# Side-chain replacements in a minibinder against a Brevibacillus LytTR protein

The target was the LytTR family transcriptional regulator DNA-binding domain-containing protein from Brevibacillus.

Target sequence: MTSPRIFCVRVDKNGDEFDYMEFDLTKDIFYVSIYRPKKNKDGIFVLHTRYGMYHWVNTLEGAKRQWRNYGFVSLDSVNVVNVIKISFVDPVAYKVYFEDGSSTTVSSNRMELIEHLPQKTAQ

Starting binder sequence: SEQAKLEAWSRAVKRLLFRLTSLLVDLMEHGGDDPKLAKKLAKQIDETVAKINKKFRGSKFGKSALGRRLRRTVENVYAEAKKFLAEN

Co-folded model of the target and the binder:
């Protein structure tokens, strides 16, 4: 199954060559969060990558299909995570970490979804 | 070369697609609170789509595999913009 190419715009443009990026969904995206500005019920996707944060737009129905079809899983109400990009899990802090040291949360009732991944030893 | 012409065409279309995406993000972020801005952004979105359509009408590359993928992407972004405006 070929991973889609997605066209993204940097959250805070600074005028350089990374303001506009064409990403590979499965290789480049660590996780997706949602920014909900006032008067926008659905919110705007925020994609977290090694280059920083980017906005991506698609139909909501299309995004749901891509998430499930390519191994993206919601680990907390605030995210949808690319499980194959997780480097390790911290079960004490309830977080998953990516190659660049960034992290997002996992709820206690969803820890079973990532129990097979490398775990940071508490002790 | 033919490949170089396709690449130049696709870069021009992608530049417009990135502008379209940026306009839609602005609309979704601010348009619910600011009806005058929403109207302005909607007009700019329509104009950008019109420029993209002109690129497709003026080129054989629109029928290529890359061209078809770019057209589908434009249609998806434009559909999201119209959905946002209809709901707000």
């Amino acid at each position: 199954m070929t991973s889609p190419r997605i066209f993204c715009v940097r959250v805070d443009k600074n005028g350089d060559e990374f303001d506009y990026m064409e990403f590979d969904l499965t290789k480049d995206i660590f996780y997706v969060s949602i920014y909900r500005p006032k008067k926008n019920k659905d919110g705007i996707f925020v994609l977290h990558t090694r280059y920083g944060m980017y906005h991506w737009v698609n139909t909501l129905e299309g995004a749901k299909r891509q998430w499930r079809n390519y191994g993206f899983v919601s680990l907390d109400s605030v995210n949808v995570v690319n499980v194959i990009k997780i480097s390790f899990v911290d079960p004490v802090a309830y977080k998953v970490y990516f190659e660049d040291g960034s992290s997002t949360t996992v709820s206690s009732n969803r820890m079973e979804l990532i129990e097979h991944l490398p775990q940071k030893t508490a002790q | 070369s033919e490949q170089a012409k396709l690449e130049a065409w696709s870069r021009a279309v992608k530049r417009l697609l990135f502008r379209l995406t940026s306009l839609l993000v602005d609309l979704m972020e601010h348009g619910g609170d600011d009806p005058k801005l929403a109207k302005k952004l909607a007009k700019q979105i329509d104009e950008t789509v019109a420029k993209i359509n002109k690129k497709f009408r003026g080129s054989k590359f629109g029928k290529s595999a890359l061209g078809r993928r770019l057209r589908r992407t434009v249609e998806n972004v434009y559909a999201e913009a119209k959905k946002f405006l209809a709901e707000n």

All structures and binding outcomes described here were computational predictions, not measurements.

## Trial 1

D33→W/F84→H/E87→H was applied to the starting design, the first reference. In helix 1, D33 had rested against target K39; in helix 3, F84 had grazed target N40 and E87 had sat near target D42. The variant scored below the reference. W33 kept the K39 contact, H84 brushed D42, and H87 had no stable partner. Removing an acid from beside D42 apparently did not offset costs elsewhere.

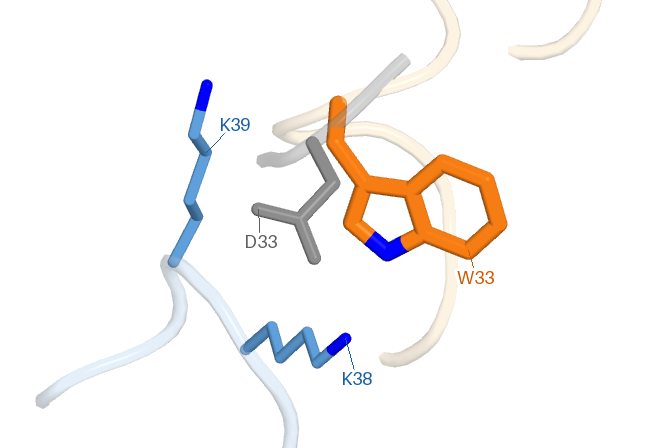
D33→W is shown with the old side chain gray, the new one orange, and target K38 and K39 blue. In every panel, a dashed line is a polar contact in that particular model; only those that persist from model to model count as bonds in the text.

## Trial 2

E29→N/N76→H/K83→N changed E29, which lay against target Y35 from helix 1, and two helix 3 residues that had skimmed the target, N76 at N58 and T59, and K83 at D42 and L60. The set was predicted to be strongly deleterious. No reliable complex emerged, so lost packing on Y35 was only one possible cause.

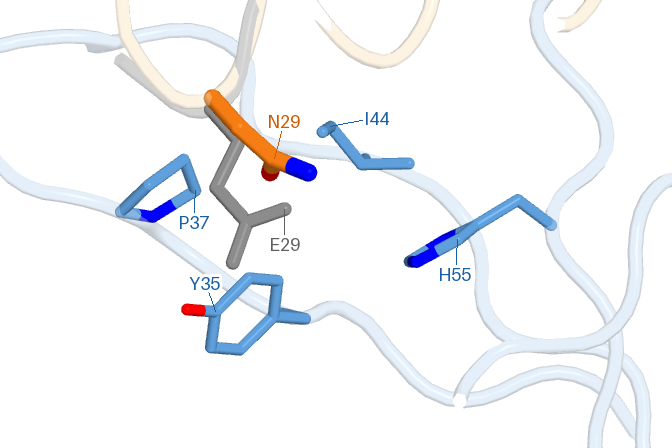
E29→N is shown with target Y35, P37, I44 and H55.

## Trial 3

D33→E/L70→S/V77→R altered the contact with target K39 and two helix 3 positions: L70 had packed against target F7, and V77 had grazed target V57. This design scored far below the reference and could not be placed with confidence. Exchanging two nonpolar side chains for polar ones may have spoiled the helix's hydrophobic face.

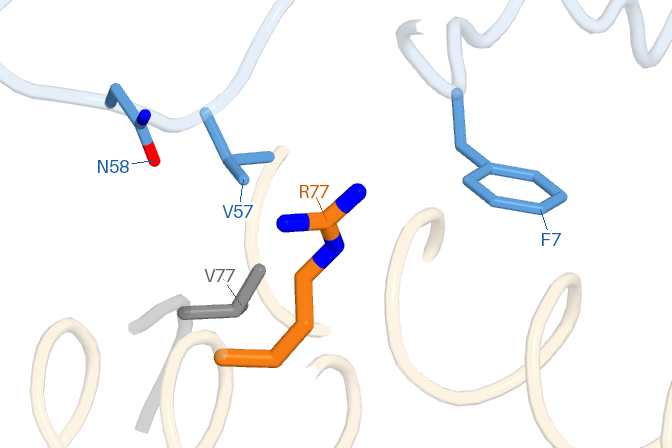
V77→R is shown with target F7, V57 and N58.

## Trial 4

F18→W/D33→E/K83→W enlarged the helix 1 ring that met target F7, Y20 and M21, along with the residues beside target K39 and D42. A weaker binder was expected. W18 kept the same partners, E33 added target K38, and W83 made no lasting contact. These contacts did not explain the decline.

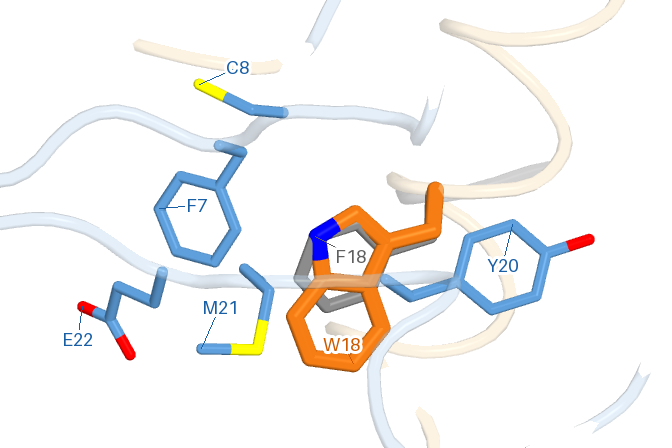
F18→W is shown with target F7, Y20 and M21.

## Trial 5

F18→I/L24→H/E87→H replaced the same ring, the helix 1 leucine lying on target V57, and the glutamate near target D42. The variant scored far above the starting design and became the reference.

I18 met target V9, K13, D19 and Y20, while neither histidine held a steady contact. Binder K14 and L17 moved from target F7 to Y20, K14 lost its salt bridge to target E22, and binder R69 reached F7. Either this repacking or relief of repulsion at D42 could have helped, although E87→H had not been enough in trial 1.

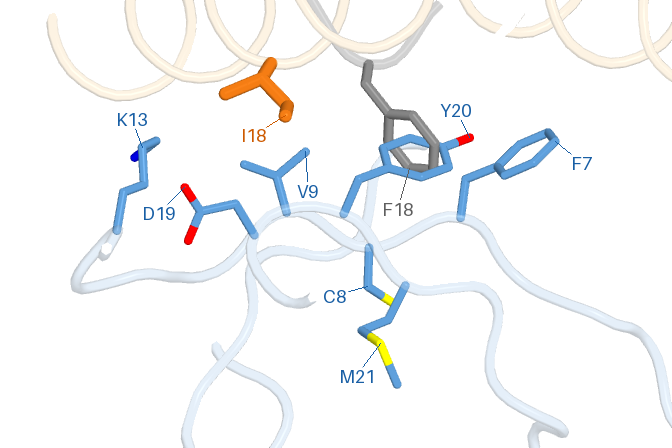
F18→I is shown with target F7, V9, K13, D19, Y20 and M21.

## Trial 6

I18→F/M28→L/R69→F restored the ring and changed M28, on target I44 from helix 1, and R69 of helix 3, which had touched target F7 and paired with target E22. The result was expected to be a much weaker binder. F18 met target F7, Y20 and V57, L28 added target N40, and F69 kept F7 without the salt bridge. Binder K14 and L17 left Y20 and binder T73 left F7, suggesting a poorer fit around the two target rings.

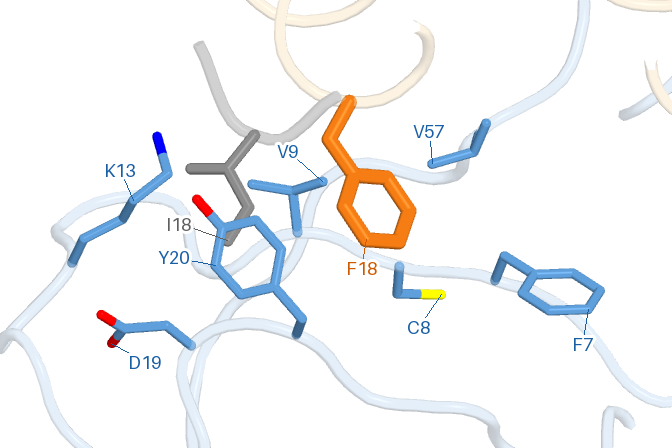
I18→F is shown with target F7, V9, Y20 and V57.

## Trial 7

In M28→L/D33→E/L66→E, M28 had contacted target I44, D33 had brushed target K39, and L66 in helix 3 had no regular partner. The combination was predicted to be neutral and was not kept. L28 held I44 and gained a backbone hydrogen bond with target N40, and E33 formed a salt bridge with target K38. Repulsion between E66 and target E22 may have cancelled any gain.

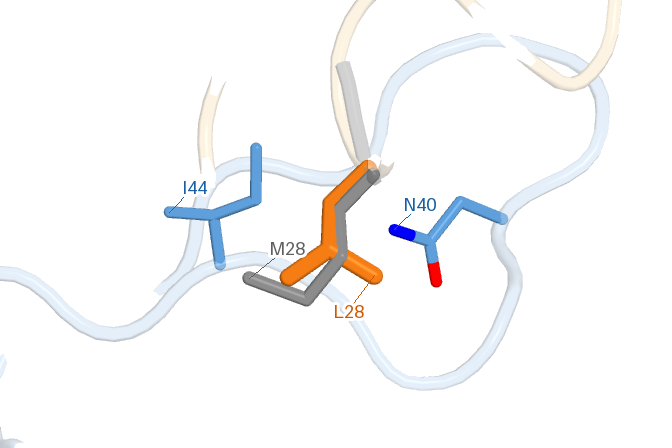
M28→L is shown with target N40 and I44.

## Trial 8

I18→P/S22→M/T73→K replaced the isoleucine by target V9 and Y20, a helix 1 serine hydrogen-bonded to target K13, and a helix 3 threonine on target F7 and V57. It scored far below the reference, with no dependable binding geometry. Proline lacks the backbone NH that a helix uses for hydrogen bonding, making it a plausible contributor.

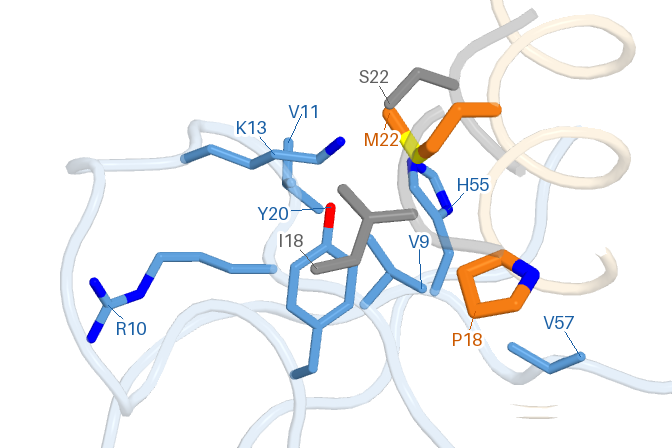
I18→P/S22→M is shown with target V9, K13, Y20 and H55.

## Trial 9

T21→L/L66→N/E80→L involved T21, on target V9 from helix 1, the unengaged L66, and E80, which lay against target T59 from helix 3 and hydrogen-bonded to the backbone of target L60. The predicted effect was strongly deleterious. L21 added target Y20 and V57, but binder I18 lost V9, and L80 shifted to target V57 and N58. Crowding at position 21 or the missing hydrogen bond may have been responsible.

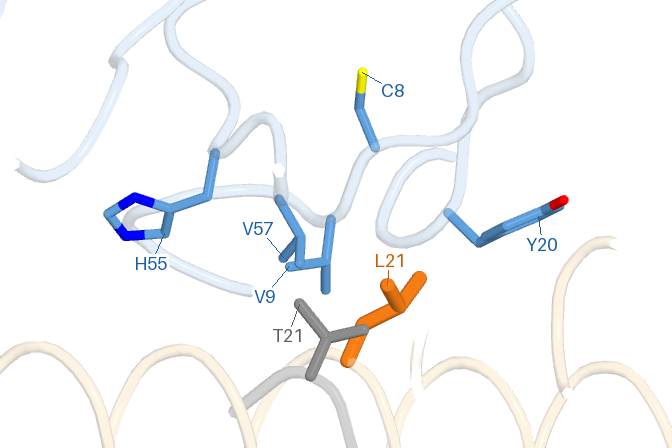
T21→L is shown with target V9, Y20 and V57.

## Trial 10

R69→F/E80→H/N88→Q exchanged the binder's partners for target E22 and the L60 backbone, plus its terminal residue, which had skimmed target K39. Much weaker binding was expected. The binder's placement was uncertain, though disturbing two polar interactions at once was a possible cause.

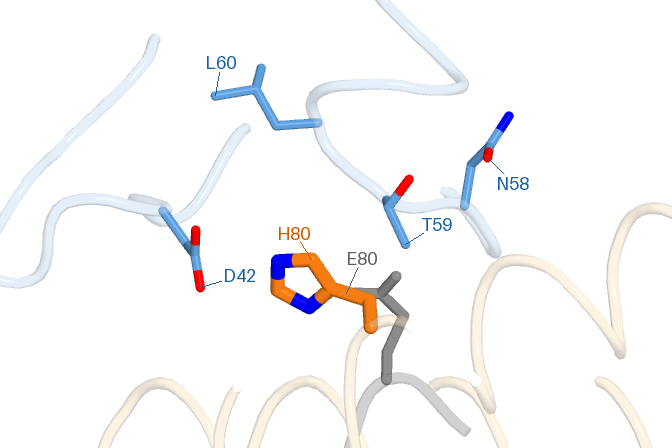
E80→H is shown with target N58, T59 and L60.

## Trial 11

M28→K/R69→F/V77→T changed the residues that had met target I44, target F7 and E22, and, lightly, target V57. The design scored far below the reference and gave no trustworthy complex. Lysine and threonine may have been too polar for the nonpolar I44 and V57.

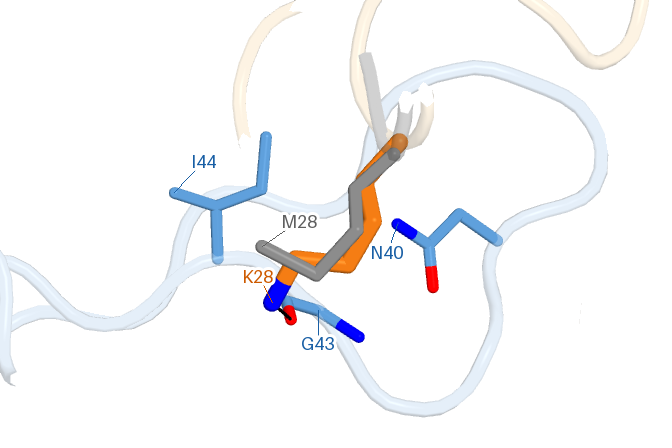
M28→K is shown with target N40, G43 and I44.

## Trial 12

T21→F/E29→Y/T73→I put larger side chains at the contacts with target V9, with Y35, and with F7 and V57, respectively. These replacements were predicted to be highly deleterious. F21 added target H55, W56 and V57, and Y29 added target I44, but I73 kept only F7 and binder E80 lost its hydrogen bond. The extra bulk may have displaced helix 3.

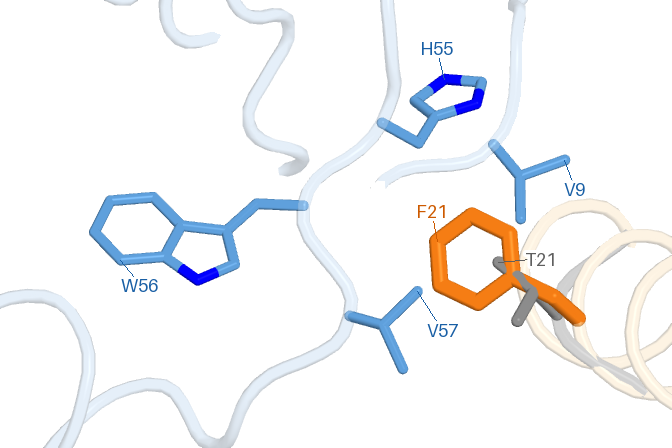
T21→F is shown with target V9, H55, W56 and V57.

## Trial 13

I18→L/M28→Y/F84→Y reshaped the side chain by target V9 and Y20 and introduced tyrosines beside target I44 and N40. A far weaker binder was expected. Without a reliable complex, altered branching at position 18 could not be told apart from the effect of either tyrosine.

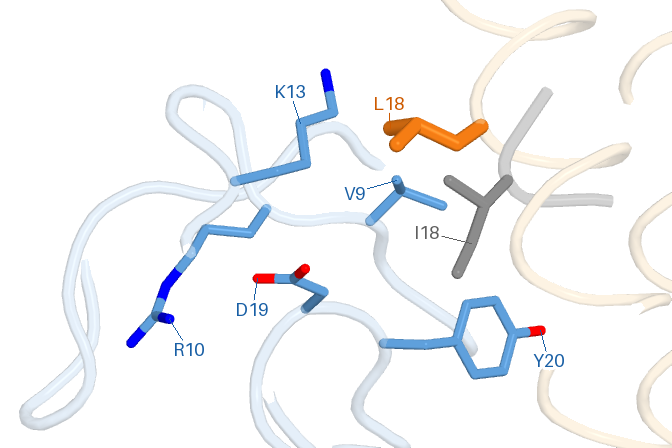
I18→L is shown with target V9, K13, D19 and Y20.

## Trial 14

V25→L/L66→A/R69→E lengthened the helix 1 valine on target H55, shortened the unengaged L66, and reversed the charge paired with target E22. The variant scored far below the reference, and its position was unresolved. Turning an attraction to E22 into a repulsion probably contributed.

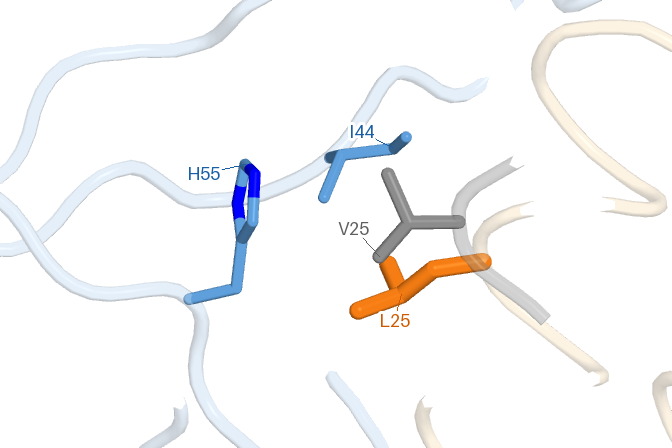
V25→L is shown with target I44 and H55.

## Trial 15

S22→A/G32→E/E80→G removed the side chains hydrogen-bonded to target K13 and L60, and replaced a helix 1 glycine that had grazed target K39. The prediction was strongly deleterious, with no credible docking. Losing both bonds may have mattered, as may glycine's tendency to loosen a helix at position 80.

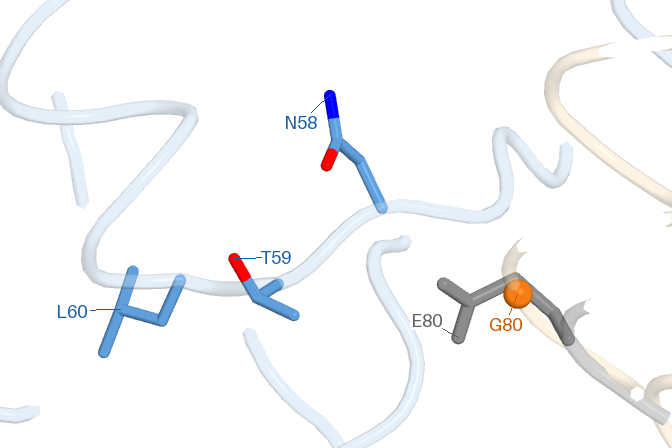
E80→G is shown with target N58, T59 and L60.

## Trial 16

Before V25→N/L70→M/N76→S, V25 had rested on target H55, L70 had brushed target Y20, and N76 had lain against target T59. The design was expected to bind much more weakly. Its contacts could not be assigned, but asparagine may have been a poor substitute for valine's compact nonpolar surface.

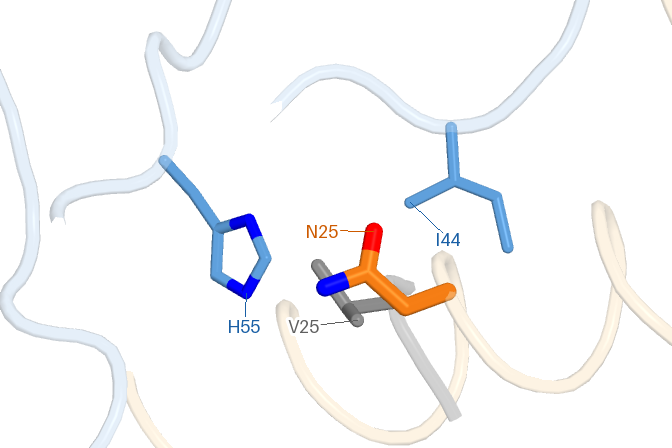
V25→N is shown with target I44 and H55.

## Trial 17

I18→N/E80→F/F84→Q changed the packing at target V9 and Y20, the hydrogen bond to target L60, and a faint contact with target N40. It scored far below the reference, and no convincing arrangement was found. A polar group amid hydrophobic packing and a ring unable to replace glutamate's hydrogen bond were both plausible costs.

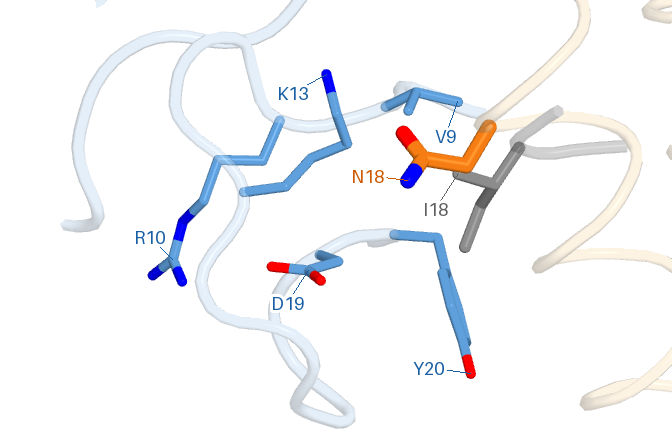
I18→N is shown with target V9, K13, D19 and Y20.

## Trial 18

S22→Q/N76→Y/V77→F enlarged the residues beside target K13, T59 and V57. Together they were predicted to be strongly deleterious. Q22 still bonded to K13, Y76 spread over target N58, T59 and L60, and F77 pressed on V57, yet binder E80 lost its bond to L60. As in trial 12, added bulk seemed to cost a polar anchor.

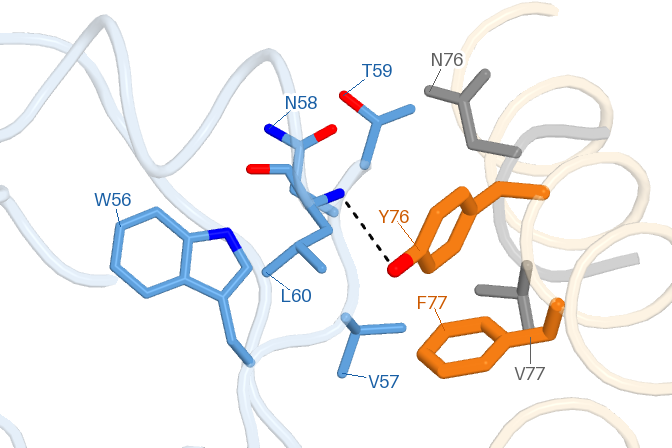
N76→Y/V77→F is shown with target V57, N58, T59 and L60.

## Trial 19

I18→F/H24→T/R69→F replaced the isoleucine on target V9, K13, D19 and Y20, a histidine with no stable partner, and the arginine on target F7 and E22. The variant scored above the reference and took its place.

F18 met target F7, Y20, M21 and E22, T24 reached target V57, and F69 lay against target R5 and F7. Binder K14 and L17 returned to F7, and K14 regained its salt bridge with E22. Trial 6 had carried both phenylalanines with H24 and L28, so the difference lay in T24, M28 or both. Since L28 had been part of a neutral set, the small threonine seemed the likelier explanation.

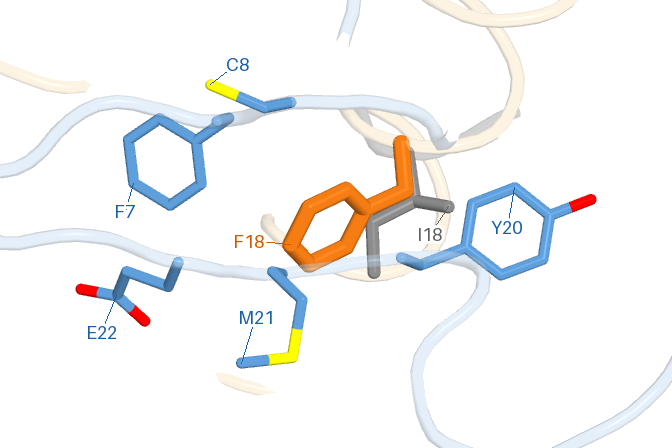
I18→F is shown with target F7, Y20, M21 and E22, with the old binder laid onto the new pose.

## The final design and what the predictions favored

The best design came from trial 19 and scored far above the start. Its net replacements were L24→T/R69→F/E87→H, the last carried forward from trial 5.

Final binder sequence: SEQAKLEAWSRAVKRLLFRLTSLTVDLMEHGGDDPKLAKKLAKQIDETVAKINKKFRGSKFGKSALGRFLRRTVENVYAEAKKFLAHN

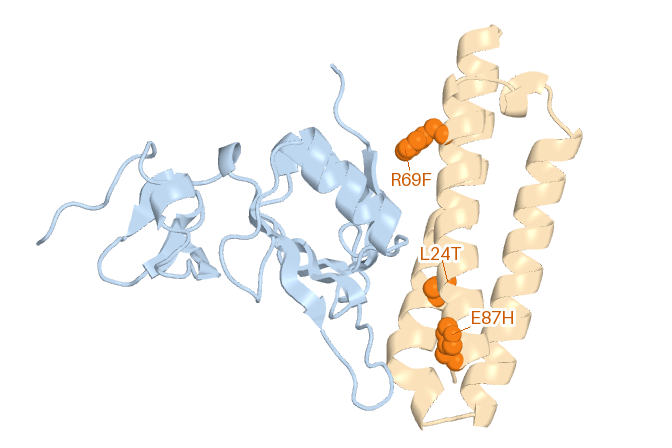
The final complex is shown with the target pale blue, the binder pale orange, and side chains that differ from the start as orange spheres.

Every trial combined replacements, so preferences at single positions remained inferences. The predictions favored a largely nonpolar cluster around target F7, built from binder L17, F18, F69, L70 and T73. Position 18 depended on its surroundings: isoleucine served alongside H24 and R69, and phenylalanine alongside T24 and F69. Compact side chains were favored at binder T21, T24, V25 and V77, facing target V9, H55 and V57, while binder M28 and E29 covered target I44 and Y35.

The favored polar contacts joined binder K14 to target E22 and binder S22 to target K13. Glutamate was preferred at binder position 80, beside target N58 and T59, although the final design lacked its hydrogen bond to target L60. Both improved designs had no acid at binder position 87, near target D42.

The predictions disfavored sets that placed bulky residues at binder positions 21, 76 or 77, put proline or asparagine at 18, made the nonpolar contacts at 25, 28, 70 or 77 polar, or replaced E80. Larger side chains often added contacts in designs that scored lower, so the predictions favored a close fit over extra bulk.